Changing the interface of a minibinder against a SirA-like protein

The target is a SirA-like protein from Euryarchaeota: MNDFTELTCTNLMIKLKILLKKLAPGETLSFFATREQVDNTCAPFSSNGYQVVWDQEAENRYLVRIGK

The starting design is an 88-residue minibinder: MSIEELVNILVDPDDRIVALAIPDRDFAVRLVRRYRRRFGVRDVEEDGDGMYYVKMYYGDDYRLALEFKRAVEEFAREEVKRRNALNQ

Structure prediction before any mutation:
């Protein structure tokens, strides 16, 4: 399980763009993120044709799933 | 060994950068040293995933972005050859 909570939002965006480009249809990318990362970086991918969902696992810790 | 294991390259038109994600610090440092003057790359930033990030701002010069991408691929191909030779 990937843990991206220690990344800056800028580098998380870069990392997600790299990883999601490699993602096959029907696959999902799963990782842990902070509230700020969800709001500023992860959720906006839903406007680019990705399915983005998240569940809170703990304070400031979200399990994010992104699918094509 | 493949180039993808040495460097992942993102041409990002939203921020007008070419971004590199590199697992090996020495490779990242040598890449920046090689291309500092030609492409203006200066910093190797380690982030919380243990990766090293290098960013080249290309603004409105998309041809420069493609030139940098090709240069990085060439540098990576040279490194693959160097590492293969050392393993013999």
């Amino acid at each position: 399980m990937n843990d991206f909570t220690e990344l800056t939002c800028t580098n998380l965006m870069i990392k997600l763009k790299i990883l999601l480009k490699k993602l096959a249809p029907g696959e999902t990318l799963s990782f842990f993120a902070t509230r700020e990362q969800v709001d500023n970086t992860c959720a906006p991918f839903s406007s680019n044709g990705y399915q983005v969902v998240w569940d809170q696992e703990a304070e400031n810790r979200y399990l994010v799933r992104i699918g094509k | 060994m493949s180039i993808e294991e040495l460097v992942n390259i993102l041409v990002d038109p939203d921020d007008r950068i070419v971004a590199l994600a590199i697992p090996d610090r020495d490779f990242a440092v040598r890449l920046v040293r090689r291309y500092r003057r030609r492409f203006g790359v200066r910093d190797v930033e380690e982030d919380g995933d243990g990766m090293y990030y290098v960013k080249m701002y290309y603004g409105d010069d998309y041809r420069l972005a493609l030139e940098f991408k090709r240069a990085v691929e060439e540098f990576a191909r040279e490194e693959v050859k160097r590492r293969n030779a050392l393993n013999q």

The site is a largely helical surface of the target, where nonpolar Ile14 and Ile18 lie among polar Asn11 and positively charged Lys15, Lys17 and Lys22. An adjoining target loop supplies Leu7 and Thr8. The binder meets this surface with four strands and nearby loops. All structures and outcomes here are computational predictions, not measurements. Each mutant is made from, and compared with, the best design so far, called the incumbent.

1. The predicted effect of Asp15Met/Asp47Glu on binding is favorable. In a binder loop, Asp15 has no steady partner, whereas Met15 grazes target Thr10, Met13 and Ile14. On strand 3, Glu47 keeps the aspartate's packing against target Leu7 and Asn11 and its hydrogen bonds to Thr8 and Asn11, except that to the Thr8 backbone. Either added nonpolar contact or longer reach may help. This mutant becomes the incumbent.

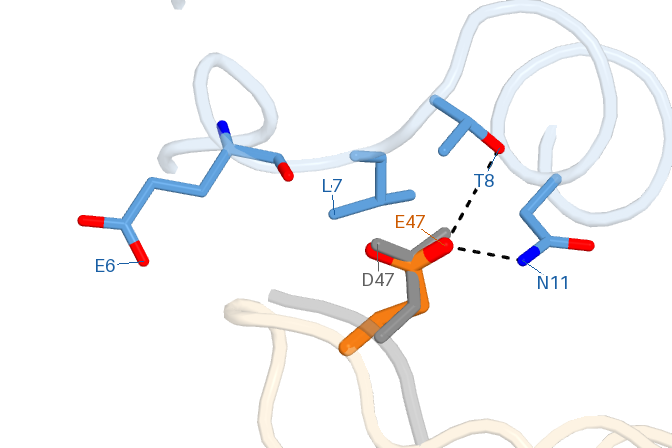
Asp47Glu beside target Leu7, Thr8 and Asn11, with the old side chain gray, the new one orange and target residues blue. Here and below, any dashes link polar atoms that lie close in one sampled model; only those that persist from model to model count as bonds in the text.

2. Applied to this binder, Asn8Ile/Met15Leu is predicted to be strongly detrimental to binding. On strand 1, Ile8 still rests against target Ile18 but cannot form the asparagine's hydrogen bond to Lys22. Binder Leu15 brushes only target Thr10, no longer reaching Met13 or Ile14. The cost cannot be assigned to either change alone.

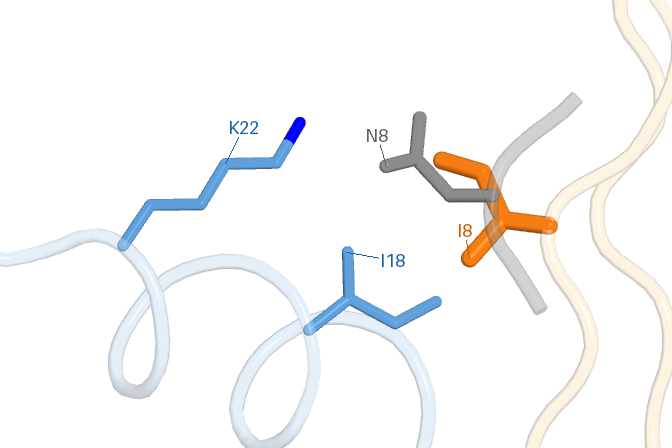
Asn8Ile beside target Ile18 and Lys22.

3. Following Glu47Asp/Val54Ile, the target is expected to be bound far worse than by the incumbent. Binder Asp47 keeps its contacts with target Leu7 and Asn11 and regains the Thr8 backbone hydrogen bond, but loses that to the Thr8 side chain. Position 54, on strand 4, makes no steady target contact with either side chain. These small differences do not explain so large a loss.

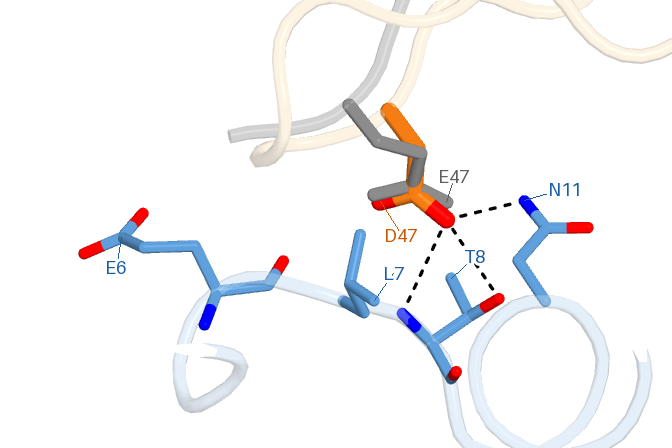
Glu47Asp beside target Leu7, Thr8 and Asn11.

4. With the incumbent as the baseline, Asp12Leu/Lys55Tyr sharply lowers predicted affinity. In the incumbent, Asp12 on strand 1 forms a salt bridge with target Lys17, while Lys55 on strand 4 hydrogen-bonds to target Asn11 and lies against Ile14. The mutant cannot be placed reliably on the target, so its contacts are unknown. Removing either charged side chain could be responsible.

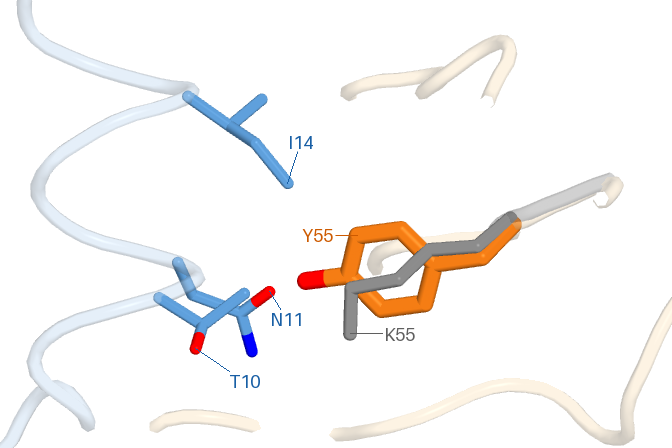
Lys55Tyr, laid onto the earlier design's pose, beside target Thr10, Asn11 and Ile14.

5. The computed effect of Asn8Asp/Asp49Leu on binding is highly detrimental. Binder Asp8 forms a salt bridge with target Lys22 but leaves Ile18, which binder Ala21 now meets. In a binder loop, Asp49 packs against target Leu7 and pairs with Lys15, whereas Leu49 merely grazes target Asn2. Binder Tyr53 also loses its packing against target Asn11 and Ile14, suggesting that the loop's acid helps seat the neighboring strand.

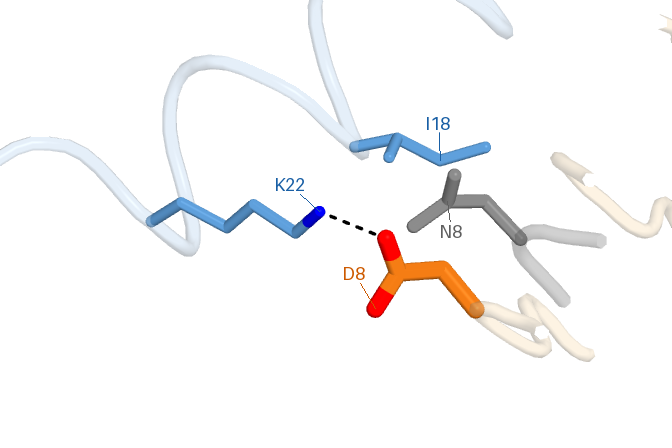
Asn8Asp beside target Ile18 and Lys22.

6. Asp12Trp/Glu47Ala is predicted to be detrimental to binding. Binder Trp12 spreads across target Thr10, Met13, Ile14 and Lys17, but the salt bridges from binder positions 12 and 14 to Lys17 disappear. Binder Ala47 loses the glutamate's hydrogen bonds and only skims target Leu7 and Asn11, and binder Lys55 leaves target Ile14. The added nonpolar contact apparently does not repay these losses.

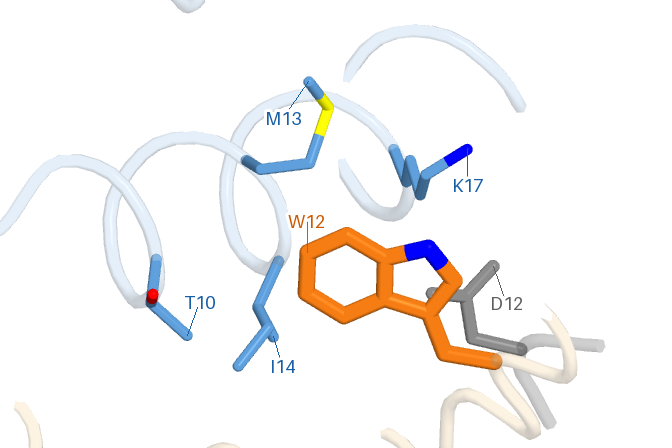
Asp12Trp beside target Thr10, Met13, Ile14 and Lys17.

7. After Asn8Tyr/Glu45Gly, the target is expected to be bound much less well than by the incumbent. Binder Tyr8 lies against target Ile18 and Lys22 without the former hydrogen bond. On strand 3, Gly45 has no side chain to replace the glutamate's hydrogen bond to target Asn11. Glycine may also loosen the strand, although its effect is not isolated here.

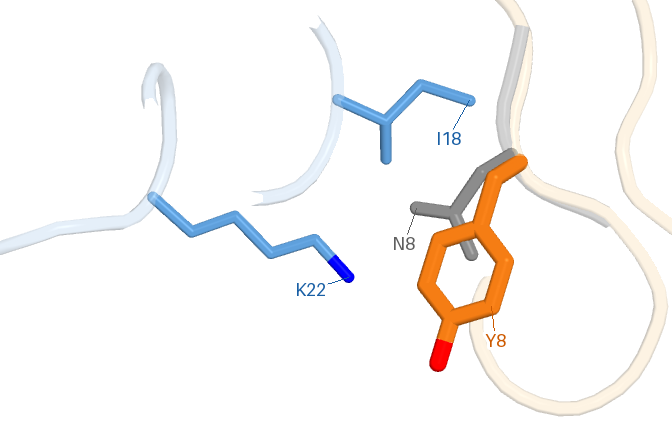
Asn8Tyr beside target Ile18 and Lys22.

8. Relative to the incumbent, Asn8Asp/Gly48Ser raises predicted affinity. Binder Asp8 stays against target Ile18 and turns the hydrogen bond with Lys22 into a salt bridge. In the binder loop, Ser48 lightly touches target Asp3 as well as Glu6 and Leu7, which glycine already brushes. Both changes pass into the new incumbent. Since mutant 5 also carries Asn8Asp, its loss probably stems from Asp49Leu.

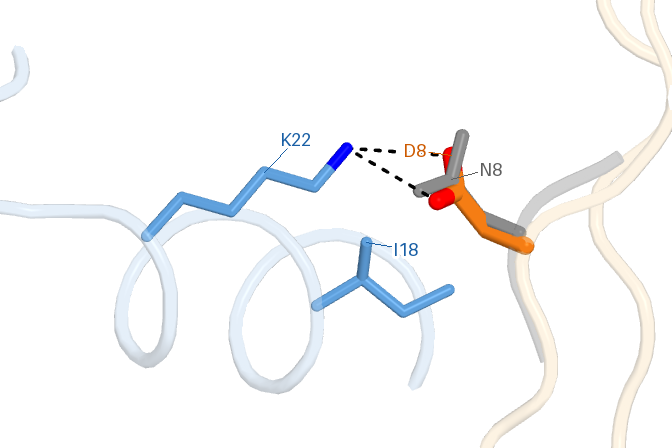
Asn8Asp beside target Ile18 and Lys22.

9. The modelled effect of Glu47Thr/Ser48Gly on binding is severely detrimental. Neither new residue holds a steady target contact, so the glutamate's packing against target Leu7 and Asn11 and its hydrogen bond to Asn11 vanish. Binder Asp49 leaves target Leu7 and binder Tyr53 leaves target Asn11, although binder Met15 settles against target Ile14. Earlier incumbents tolerate Gly48, making the short, branched threonine the likelier cause.

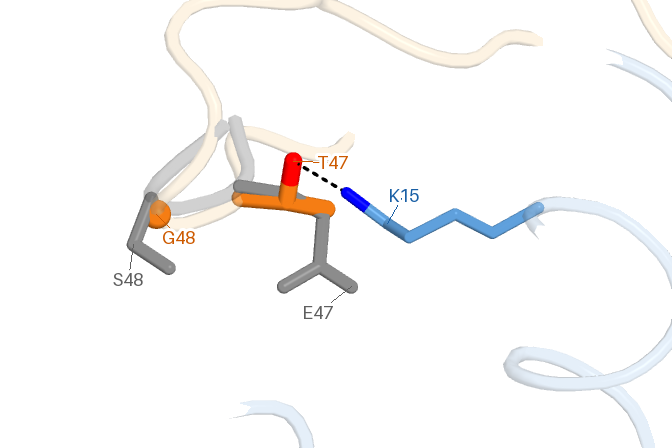
Glu47Thr/Ser48Gly, with the old binder laid onto the new pose, beside target Lys15.

10. Applied to this binder, Ile17Leu/Ala19Gly is predicted to be beneficial for binding. Both positions lie on strand 2 against target Ile14. Binder Leu17 maintains that packing, Gly19 retains only a light touch, and binder Tyr53 gains contact with target Lys15. Trimming and reshaping this patch may let the helix settle more comfortably. The changes are carried forward together in the new incumbent.

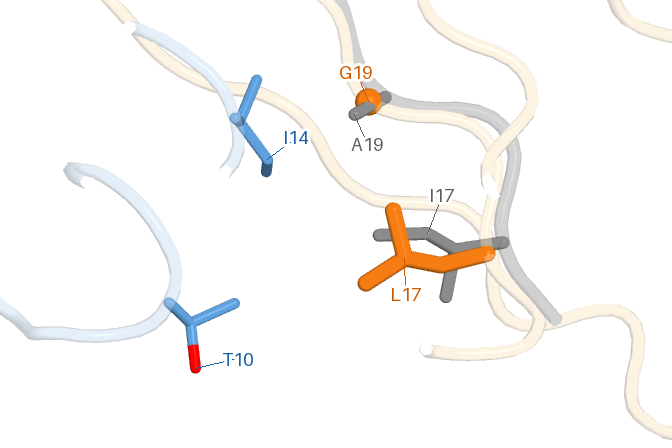
Ile17Leu/Ala19Gly beside target Thr10 and Ile14.

11. Following Asp12Pro/Glu47Phe, the target is predicted to be bound far worse than by the incumbent. No trustworthy arrangement of the complex emerges. Proline cannot replace the salt bridge to target Lys17 and tends to disrupt strands, while phenylalanine cannot supply the glutamate's hydrogen bonds to target Thr8 and Asn11. Either defect could account for the result.

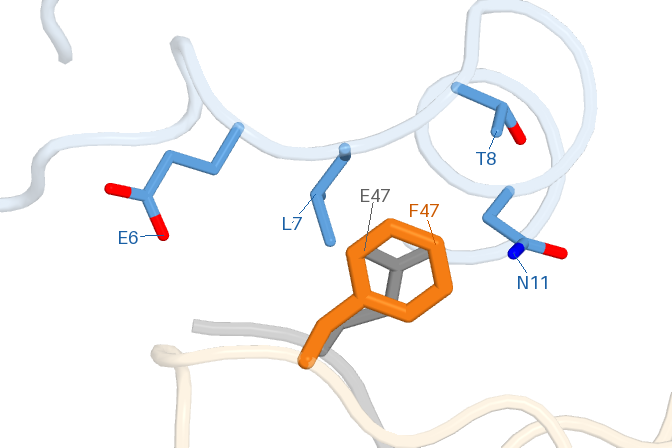
Glu47Phe beside target Leu7, Thr8 and Asn11.

12. Against the incumbent, Asp12Glu/Glu45Ile greatly lowers computed affinity. Binder Glu12 preserves the packing and salt bridge with target Lys17. Binder Ile45 only grazes target Asn11, where glutamate makes a hydrogen bond, and binder Lys55 loses contact with target Thr10. Together with mutant 7, this suggests that Glu45 matters, though a cost from lengthening residue 12 cannot be excluded.

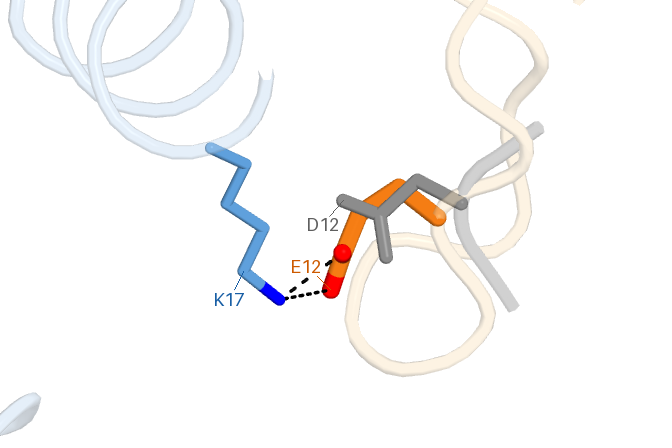
Asp12Glu beside target Lys17.

13. The predicted effect of Glu4Asp/Asp8Ser on binding is roughly neutral, and the incumbent stays. Binder position 4, in a loop, has no steady target contact before or after. Binder Ser8 remains against target Ile18 but gives up the salt bridge to Lys22. That bridge therefore seems dispensable here, a reason not to credit it with the gain in mutant 8.

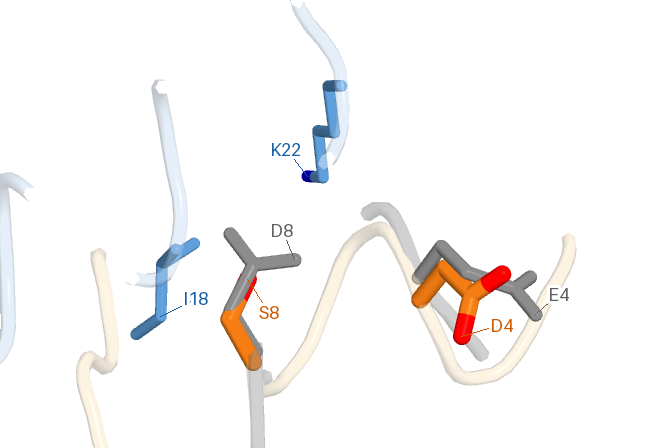
Glu4Asp/Asp8Ser, shown with target Ile18 and Lys22.

14. Asp12Gln/Ser48Ile is predicted to be very harmful to binding. In the incumbent, Asp12 pairs with target Lys17 and Ser48 rests against target Glu6. The mutant's placement is too uncertain to give new contacts. Glutamine removes the charge and isoleucine may crowd the loop, but the two effects cannot be separated.

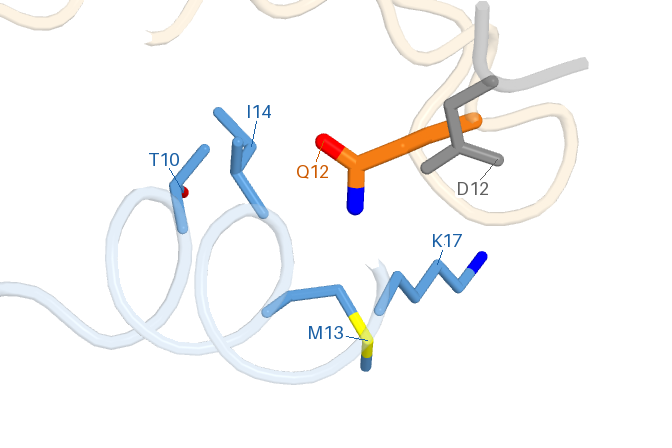
Asp12Gln beside target Thr10, Met13, Ile14 and Lys17.

15. After Leu10Asp/Glu47Asn, the target is expected to be bound far more weakly than by the incumbent. On strand 1, Leu10 covers target Ile14, Lys17 and Ile18. Aspartate keeps contact with Lys17 and pairs with target Lys21, but abandons the isoleucines. Binder Asn47 still meets target Leu7 and Asn11 but no longer bonds to Thr8. Binder Asp14 loses its bridge to target Lys17, while binder Met15 gains target Thr10. The new contacts appear to be a poor exchange for the old.

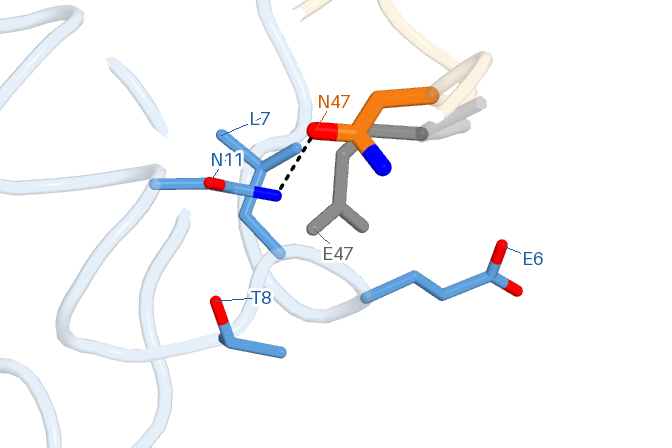
Glu47Asn beside target Leu7, Thr8 and Asn11.

16. With the incumbent as the baseline, Asp12Asn/Tyr53His steeply lowers predicted affinity. The mutant has no dependable modelled position on the target. Asparagine resembles aspartate in shape but lacks the charge that complements target Lys17. On strand 4, the smaller, more polar histidine may fail to reproduce the tyrosine's packing against target Asn11, Ile14 and Lys15.

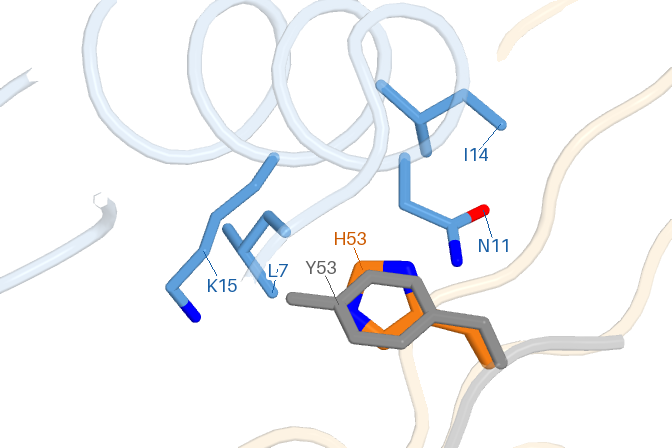
Tyr53His beside target Leu7, Asn11, Ile14 and Lys15.

17. The computed effect of Asp8Ser/Ser48Pro on binding is strongly detrimental. Binder Ser8 again keeps target Ile18 and loses Lys22, which mutant 13 tolerates, so suspicion falls on the proline. Binder Pro48 still lies against target Glu6, but neighboring binder Glu47 loses its hydrogen bond to the backbone of target Thr8. Proline may restrict the loop shape that positions this glutamate.

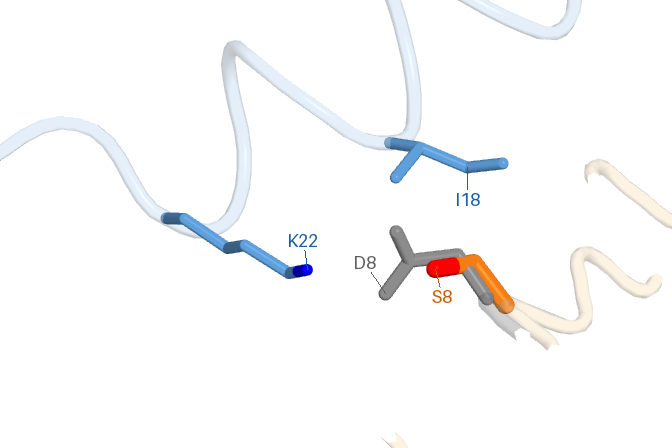
Asp8Ser beside target Ile18 and Lys22.

The best design overall is mutant 10, with this sequence: MSIEELVDILVDPDMRLVGLAIPDRDFAVRLVRRYRRRFGVRDVEEESDGMYYVKMYYGDDYRLALEFKRAVEEFAREEVKRRNALNQ

It differs from the start by Asn8Asp/Asp15Met/Ile17Leu/Ala19Gly/Asp47Glu/Gly48Ser. It is predicted to bind far better than the starting design, and its interface is modelled with confidence.

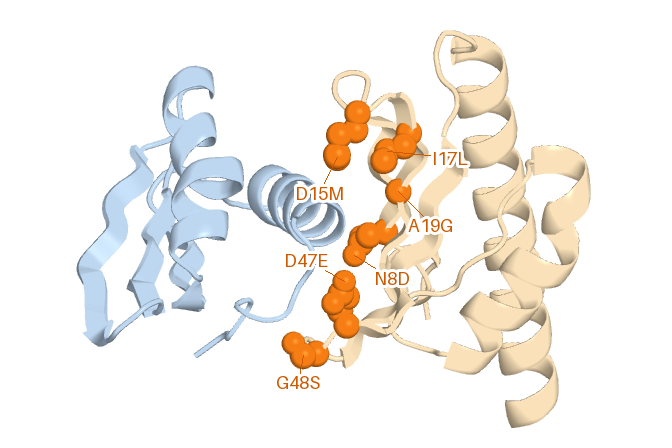
The final complex, with the target pale blue, the binder pale orange and side chains that differ from the start as orange spheres.

Against this target, the predictions favor a nonpolar center bordered by acidic and hydrogen-bonding side chains. Binder Leu10, Leu17 and Tyr53 cover target Ile14 and its surroundings, with a small residue at binder position 19 and binder Met15 reaching target Met13. Binder Asp12 and Asp14 pair with target Lys17, and binder Asp49 with target Lys15. Binder Glu45, Glu47 and Lys55 hydrogen-bond to target Asn11, with Glu47 also reaching target Thr8. Binder position 8 accepts a small polar residue, aspartate or serine, against target Ile18, and serine suits binder position 48.

The predictions disfavor designs that remove the acids at binder positions 12, 45, 47 or 49, shorten Glu47, put more polar residues in place of Leu10 or Tyr53, place isoleucine or tyrosine at position 8, or put isoleucine or proline at position 48. Because every mutant carries two changes, these preferences at individual positions remain inferences.